# Substitutions in a minibinder against an Rrf2 family regulator

The target was an Rrf2 family transcriptional regulator from Planctomycetota.

Target sequence: MRLSAKAQYACVAMVDLACRAGDTKPIQLKHIADKHGISQRFLVQILLQLKGAGLVDSTRGATGGYLLAKSPKLISLADIVHAIDQLPPPAPSALSGLYSAPLIHVVSEALQDAQDREQRRLAEITLDELVRQTHQCSEISYQI

Starting binder: HSEAYYYRELERADDEMFAALRRNRRKAARAGSGASARERRRLRRELERIEDRGMARIERIEERLERVRQ

Predicted starting complex, target first:
Amino acid sequence: MRLSAKAQYACVAMVDLACRAGDTKPIQLKHIADKHGISQRFLVQILLQLKGAGLVDSTRGATGGYLLAKSPKLISLADIVHAIDQLPPPAPSALSGLYSAPLIHVVSEALQDAQDREQRRLAEITLDELVRQTHQCSEISYQI
Amino acid sequence: HSEAYYYRELERADDEMFAALRRNRRKAARAGSGASARERRRLRRELERIEDRGMARIERIEERLERVRQ
């Protein structure tokens, strides 16, 4: 299972926000957008979806900063992906009609199980855990 | 078209947009901090075009996929 480009940019932006959760001021959108090679306008579209899902808040109007709406311990990668990619995942098999039902059923169940495990794994990974794994969190604030 | 067709089209559209974004970022990196204002503006407009066209294409595929899944 692969994540959309938009969902991947959302995950990275959320980690950036989580790394700055202790700062006294919200992070500037230009710095996040430039860092990740996307436009500010595209980043705002992403952040508005995340805000609609209750994952971020704005503090100073449309041109102001953004910050997490919840503790990084309460936000998973699955929460972010769901906020951005709202379509249900595809059925694992597209080979219906050409093969015997038992063979197709066995393969389809195995592929569905793999897909379900991926979703559960994403739900286990919190922003707090990712921030701890990035031993460079304090360095991020002075490299932008 | 089938559900499977639209899922493949969605993956292709996303891959193409992502690849184009990476190419634009490489161009910006090669130009560096010494790039002229004209060149920076050109790369920014290209970036926005990639995003707009890519997301519009993806949205159309998603709409068709949703209709097929119903």

All structures and binding changes described here were computed predictions, not experimental observations.

## Candidate 1

The substitutions p.Leu10Ala/p.Glu51Asp/p.Glu62Arg involved both binder helices. On helix 1, Leu10 had grazed target Leu87. On helix 2, Glu51 had hydrogen-bonded to target Ser39 and rested against target Phe42, while Glu62 had touched target Leu87.

Predicted affinity fell far below that of the starting design, which remained the incumbent. No reliable binding pose emerged, so contacts could not explain the drop.

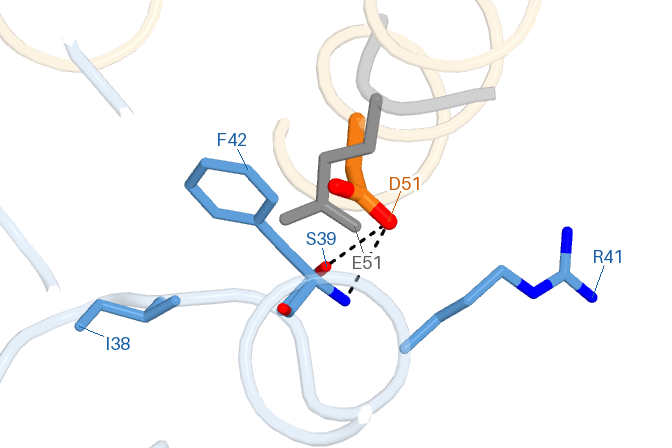
Binder p.Glu51Asp, with the old side chain gray, the new one orange, and target Ile38, Ser39, Arg41 and Phe42 blue. Throughout, dashed lines are the polar contacts of just the one model drawn; a bond that most other predictions lack is treated as absent in the text.

## Candidate 2

Before p.Asp15Leu/p.Glu48Leu, Asp15 on binder helix 1 had formed a salt bridge with target Arg2, and Glu48 on helix 2 had brushed target Ser39 and Arg41.

The modelled effect was a reduction in binding relative to the incumbent. The leucines lay against target Arg2 and Ser39, but the pose shifted and binder Tyr7 lost its hydrogen bond to the backbone of target Pro88. Nonpolar contact probably compensated poorly for the missing charge pair.

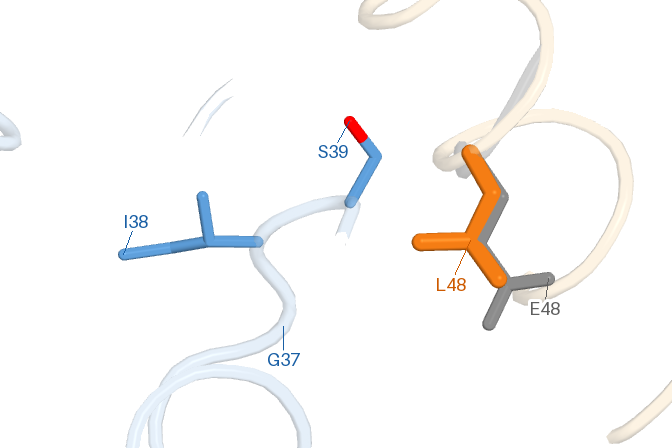
Binder p.Glu48Leu near target Gly37, Ile38 and Ser39, with the old binder overlaid on the new pose.

## Candidate 3

Next came p.Met17Trp/p.Glu51Gln/p.Arg69Lys. Met17 on binder helix 1 had scarcely reached target Ala5. On helix 2, Glu51 had engaged target Ser39 and Phe42, and Arg69 had touched target Pro88.

The candidate was predicted to bind about as well as the incumbent and was not kept. In a shifted pose, binder Gln51 hydrogen-bonded to target Tyr9 and the backbone of target Gly37 and Ser39, while binder Trp17 met target Ala5 and Phe42. Losses, including the contact between binder position 69 and target Pro88, may have offset these gains.

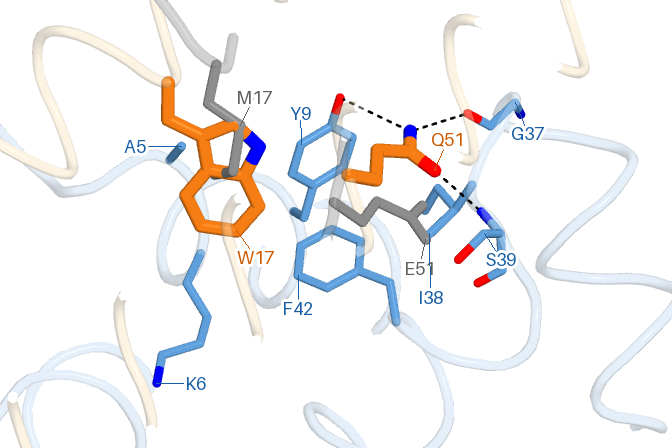
Binder p.Met17Trp/p.Glu51Gln with target Ala5, Tyr9, Gly37, Ser39 and Phe42.

## Candidate 4

The pair p.Arg40Lys/p.Glu51Gln lay on binder helix 2. Arg40 had made no lasting target contact, whereas Glu51 had held target Ser39 and Phe42.

The bottom line was improved predicted binding, and this became the incumbent. The pose shifted, and binder Gln51 again bonded to target Tyr9 and the Gly37 and Ser39 backbone, nestling against target Ile38 and Phe42. Unlike a charged carboxylate, an amide both donates and accepts hydrogen bonds, which plausibly suited this loop, although neither substitution was tested alone.

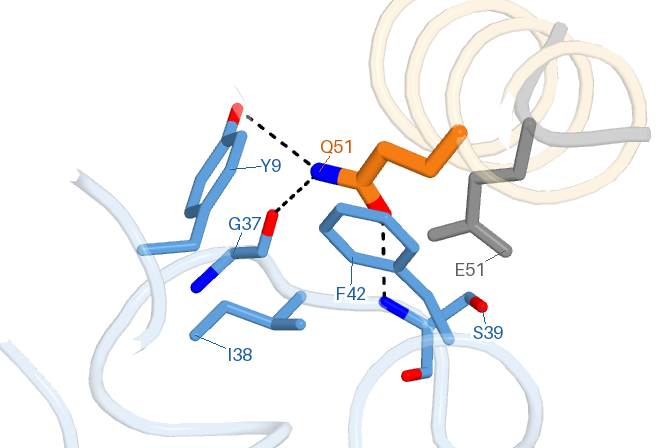
Binder p.Glu51Gln among target Tyr9, Gly37, Ile38, Ser39 and Phe42.

## Candidate 5

Also on helix 2, p.Glu48His/p.Ala56Asp replaced a glutamate resting on target Ser39 and an alanine with no stable partner.

The calculation suggested better binding than the incumbent's, and both substitutions were carried forward. Binder His48 stayed against target Ser39, and binder Asp56 joined Asp52 in salt-bridging target Arg41. Extra negative charge around that arginine may have outweighed the loss of binder Arg44's contacts, including a salt bridge to target Asp34.

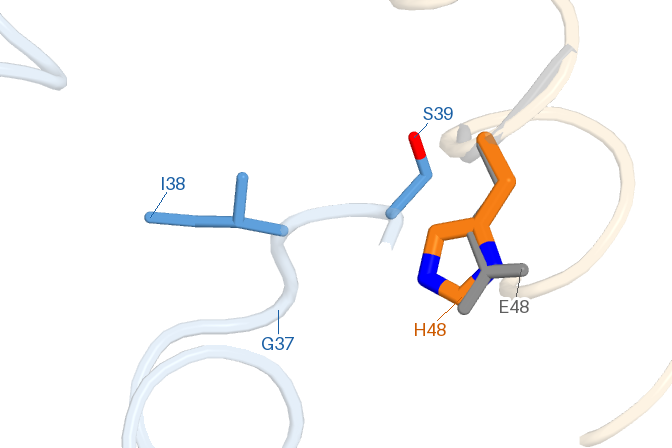
Binder p.Glu48His beside target Gly37, Ile38 and Ser39.

## Candidate 6

In p.Phe18Glu/p.His48Glu/p.Gln51Asn, binder helix 1 gave up a ring lying against target Arg2, Ser4, Ala5 and Gln8. Binder His48 had touched target Ser39, and Gln51 had linked that target loop to target Tyr9.

Computed affinity trailed the incumbent's by a wide margin. The binder could not be placed with confidence, leaving the cause open, though asparagine may have been too short to preserve glutamine's bonds.

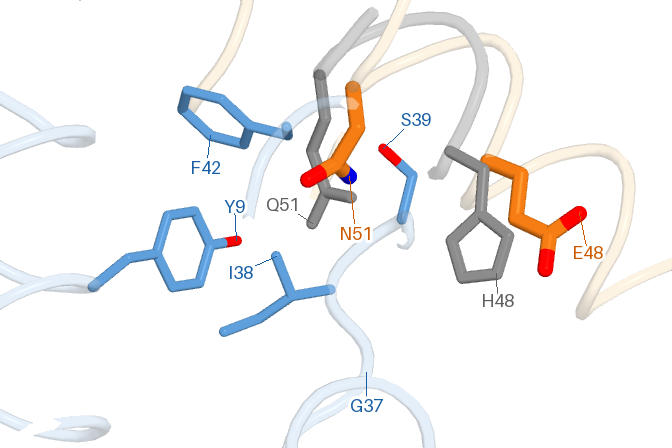
Binder p.His48Glu/p.Gln51Asn with target Tyr9, Gly37, Ser39 and Phe42.

## Candidate 7

The substitutions p.Leu47Ile/p.Glu59Trp altered binder helix 2, where Leu47 had touched target Gly37 and Glu59 had hydrogen-bonded to target Gln45.

Against the incumbent, the predicted effect was a large reduction in binding. Both new residues only skimmed those partners. Isoleucine's branching near the backbone or tryptophan's bulk may have fitted badly, but the modest contact changes did not fully explain so large a drop.

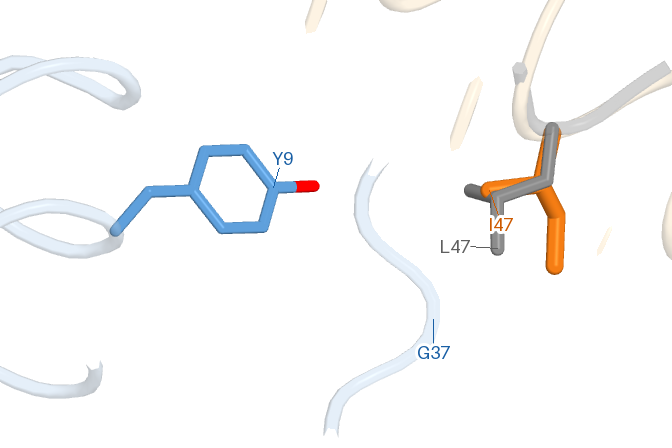
Binder p.Leu47Ile near target Tyr9 and Gly37.

## Candidate 8

With p.Asp52Arg/p.Glu62Asp, two acidic binder residues changed. Asp52 had hydrogen-bonded to target Ser39 and salt-bridged target Arg41, and Glu62 had leaned on target Gln86.

This candidate was expected to bind far more loosely than the incumbent. It yielded no trustworthy pose, but repulsion between the new arginine and target Arg41 was a reasonable suspect.

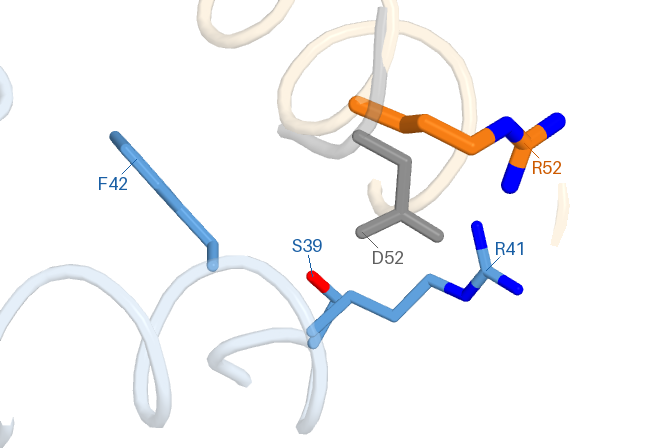
Binder p.Asp52Arg with target Ser39, Arg41 and Phe42.

## Candidate 9

The pair p.Leu10Met/p.Glu62Ser changed one residue on each binder helix, both previously in contact with target Gln86.

The verdict was much poorer predicted binding than the incumbent's. Neither replacement held a steady contact, and hydrogen bonds disappeared from binder Arg69 to target Gln86 and from binder Gln51 to target Tyr9. Serine's short reach or methionine's flexibility may have loosened the fit around target Gln86.

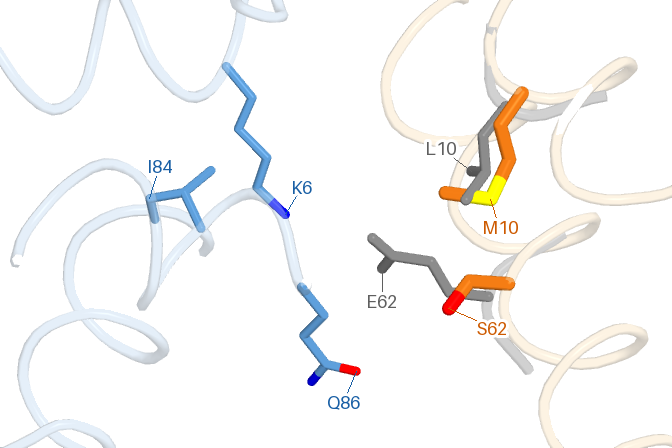
Binder p.Leu10Met/p.Glu62Ser near target Lys6, Ile84 and Gln86.

## Candidate 10

Before p.Tyr7Met/p.Asp52Tyr/p.Glu59His, Tyr7 on binder helix 1 had lain along the target loop from Gln86 to Pro89. Binder Asp52 had bonded to target Ser39 and Arg41, and binder Glu59 to target Gln45.

The model suggested far weaker binding than the incumbent's. The methionine reached only target Leu87, the tyrosine merely rested on target Arg41, and the histidine found no steady partner. Both aspartate bridges to target Arg41 were gone, which probably compounded the thinner loop coverage.

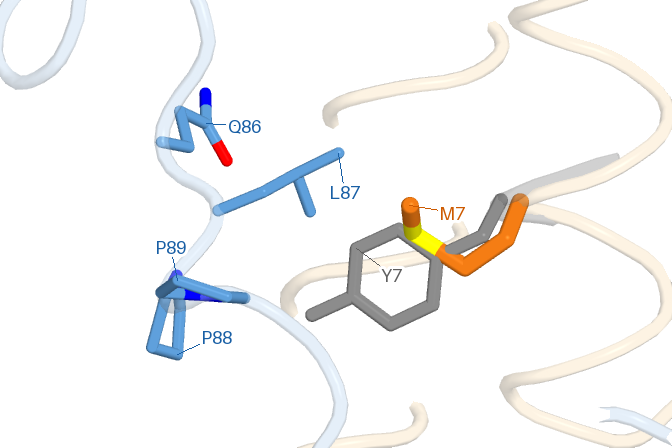
Binder p.Tyr7Met beside target Gln86, Leu87, Pro88 and Pro89.

## Candidate 11

The next set was p.Phe18Gln/p.Glu59Leu/p.Val68Ala. In the binder, Phe18 had covered target Arg2, Ser4, Ala5 and Gln8, Glu59 had bonded to target Gln45, and Val68, late in helix 2, had lacked a stable contact.

Predicted affinity exceeded the incumbent's, so this candidate took its place. Binder Gln18 hydrogen-bonded to the backbone of target Leu3, and binder Leu59 sat against target Gln45. Binder Glu62 gained a salt bridge to target Lys6 and a hydrogen bond to target Gln49. These new polar links plausibly helped, though no single substitution could be credited.

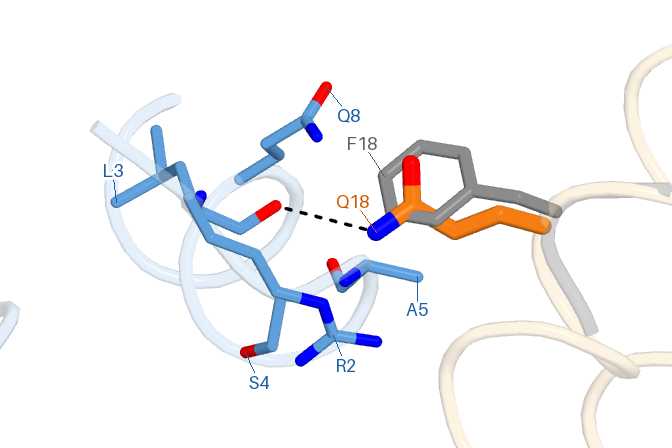
Binder p.Phe18Gln with target Arg2, Leu3, Ser4, Ala5 and Gln8.

## Candidate 12

On binder helix 1, p.Asp14Gln/p.Gln18Tyr replaced residues that had hydrogen-bonded to the target backbone at Ala5 and Leu3, respectively.

The computed effect was a steep reduction in binding from the incumbent. Both bonds vanished: the glutamine only rested on target Ser4, and the tyrosine grazed target Ala5 and Gln8. Binder Glu62 also lost its polar links. The larger side chains probably could not match the geometry of this backbone stretch.

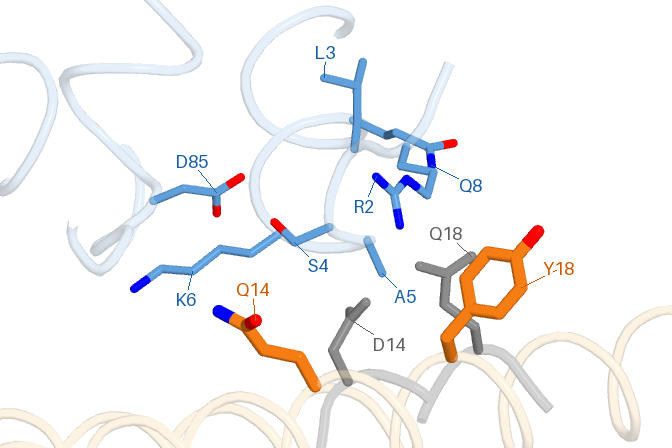
Binder p.Asp14Gln/p.Gln18Tyr near target Leu3, Ser4, Ala5 and Gln8.

## Candidate 13

The set p.Tyr7Met/p.Leu47Phe/p.Met55Leu spanned the interface. In the binder, Tyr7 had covered target Gln86 to Pro89, Leu47 had brushed target Tyr9 and Gly37, and Met55, midway along helix 2, had fitted against target Lys6, Phe42 and Gln45.

This binder was modelled as much looser than the incumbent. Without a dependable pose, the cause stayed uncertain. Methionine at binder position 7 had now accompanied two large predicted losses, but never alone.

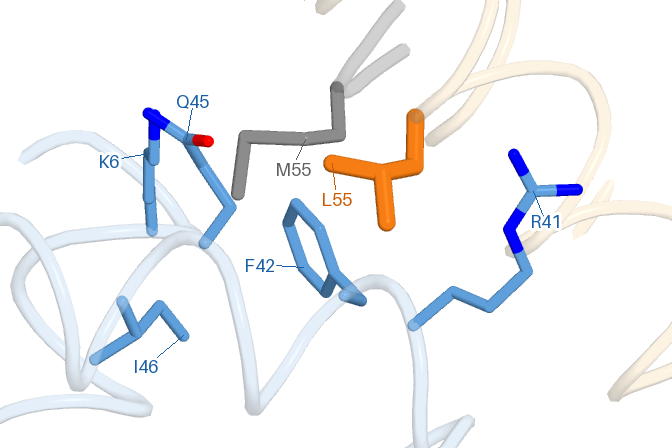
Binder p.Met55Leu among target Lys6, Arg41, Phe42, Gln45 and Ile46.

## Candidate 14

In p.Ala13Val/p.Gln18Phe/p.His48Glu, two starting residues returned. Binder Gln18 had bonded to target Leu3, binder His48 had touched target Ser39, and Ala13 on binder helix 1 had lacked a steady partner.

The upshot was poorer predicted binding than the incumbent's. The valine made no lasting contact, the glutamate still touched target Ser39, and the phenylalanine met target Ala5 without a hydrogen bond. That missing bond may have mattered, as may the loss of target Gln86 contact by binder Tyr7 and Leu10.

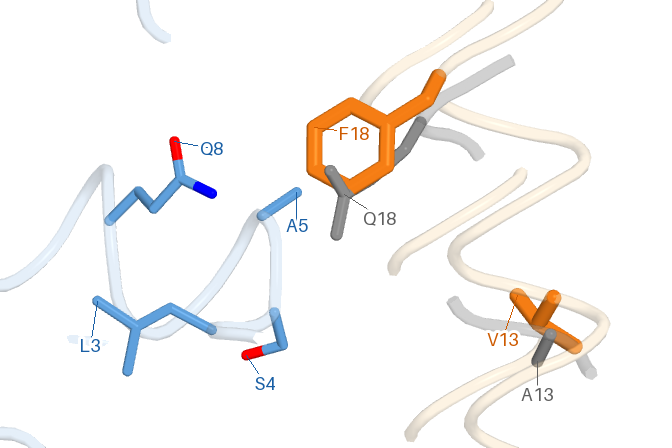
Binder p.Ala13Val/p.Gln18Phe with target Leu3, Ser4, Ala5 and Gln8.

## Candidate 15

The substitutions p.Gln18Ala/p.Arg44Ile/p.Gln51Leu made three binder positions nonpolar. Gln18 had bonded to target Leu3, Arg44 on helix 2 had skimmed target Asp34 and Gly37, and Gln51 had bonded to target Tyr9, Gly37 and Ser39.

The prediction pointed to weaker binding than the incumbent's. The alanine and isoleucine held no stable contacts, while the leucine fitted against target Tyr9, Ile38 and Phe42. Filling that space apparently made up only partly for the lost hydrogen bonds.

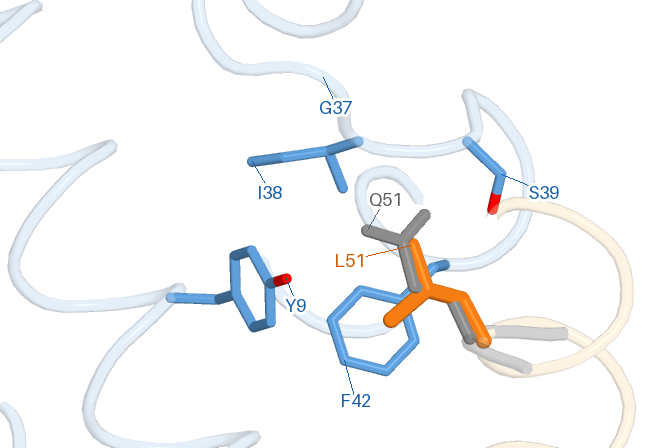
Binder p.Gln51Leu among target Tyr9, Gly37, Ile38, Ser39 and Phe42.

## Candidate 16

The pair p.Gln18His/p.Arg69Gln exchanged the binder's hydrogen-bonding partners for target Leu3 and Gln86, respectively.

Predicted affinity roughly equalled that of the incumbent, which stayed. Binder His18 bonded to the backbone of target Leu3 and Ala5, while binder Gln69 had no steady contact. Either both substitutions were tolerated, or a gain at one balanced a loss at the other.

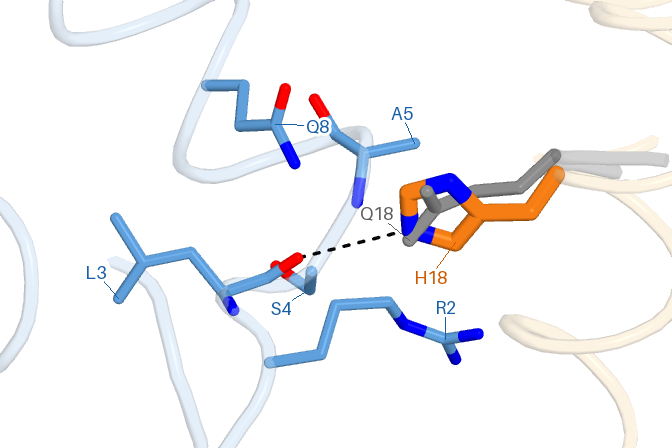
Binder p.Gln18His beside target Arg2, Leu3, Ser4, Ala5 and Gln8.

## Candidate 17

Before p.Gln18Thr/p.Asp52Tyr/p.Leu59Thr, binder Gln18 had bonded to target Leu3 and binder Asp52 to target Ser39 and Arg41, while binder Leu59 had rested on target Gln45.

The modelled effect, judged against the incumbent, was a large reduction in binding. One threonine only grazed target Ala5 and the other lost target Gln45, perhaps for lack of reach. The tyrosine touched target Arg41 but lacked aspartate's salt bridge and hydrogen bond, a likely further cost.

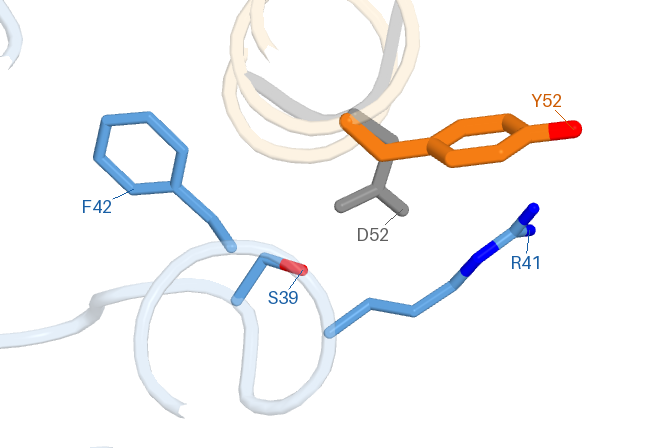
Binder p.Asp52Tyr with target Ser39, Arg41 and Phe42.

## The resulting design and what the predictions favored

Candidate 11 was the overall best, with a confidently modelled interface and far better predicted binding than the start. It carried p.Phe18Gln/p.Arg40Lys/p.Glu48His/p.Glu51Gln/p.Ala56Asp/p.Glu59Leu/p.Val68Ala.

Final binder: HSEAYYYRELERADDEMQAALRRNRRKAARAGSGASAREKRRLRRELHRIQDRGMDRILRIEERLERARQ

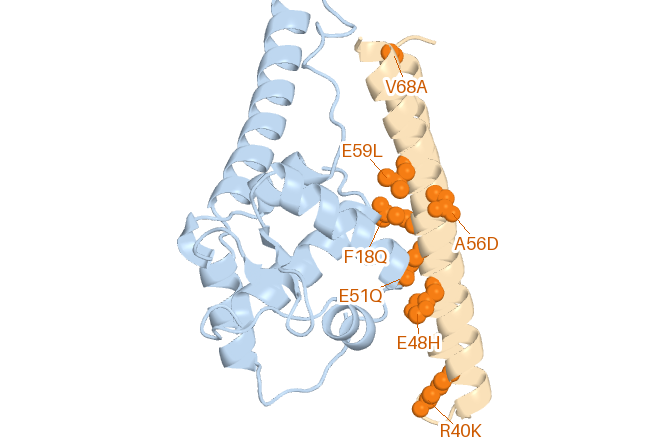
The final complex, with the target pale blue, the binder pale orange and side chains that differ from the start as orange spheres.

Because substitutions always came in groups, preferences at single positions remained inferences. On binder helix 2, the predictions favored glutamine at 51, linking target Tyr9 to the Gly37 and Ser39 backbone, and acidic residues at 52 and 56 facing target Arg41. The favored design also had histidine at 48 against target Ser39, methionine at 55 against target Phe42, leucine at 59 against target Gln45, and a glutamate at 62 long enough to reach target Lys6, Gln49 and Gln86.

On binder helix 1, they favored side chains that hydrogen-bonded to the target's N-terminal backbone: aspartate at 14 and glutamine or histidine at 18. They also favored keeping aspartate at 15 for target Arg2, and tyrosine at 7 and leucine at 10 against the target loop around Gln86.

The changes to avoid, on these predictions, were removing or reversing the charge at binder position 52, shortening the side chain at 51 or 62, giving up the ring at 7, and trading backbone hydrogen bonds or salt bridges for bulk or nonpolar contact alone.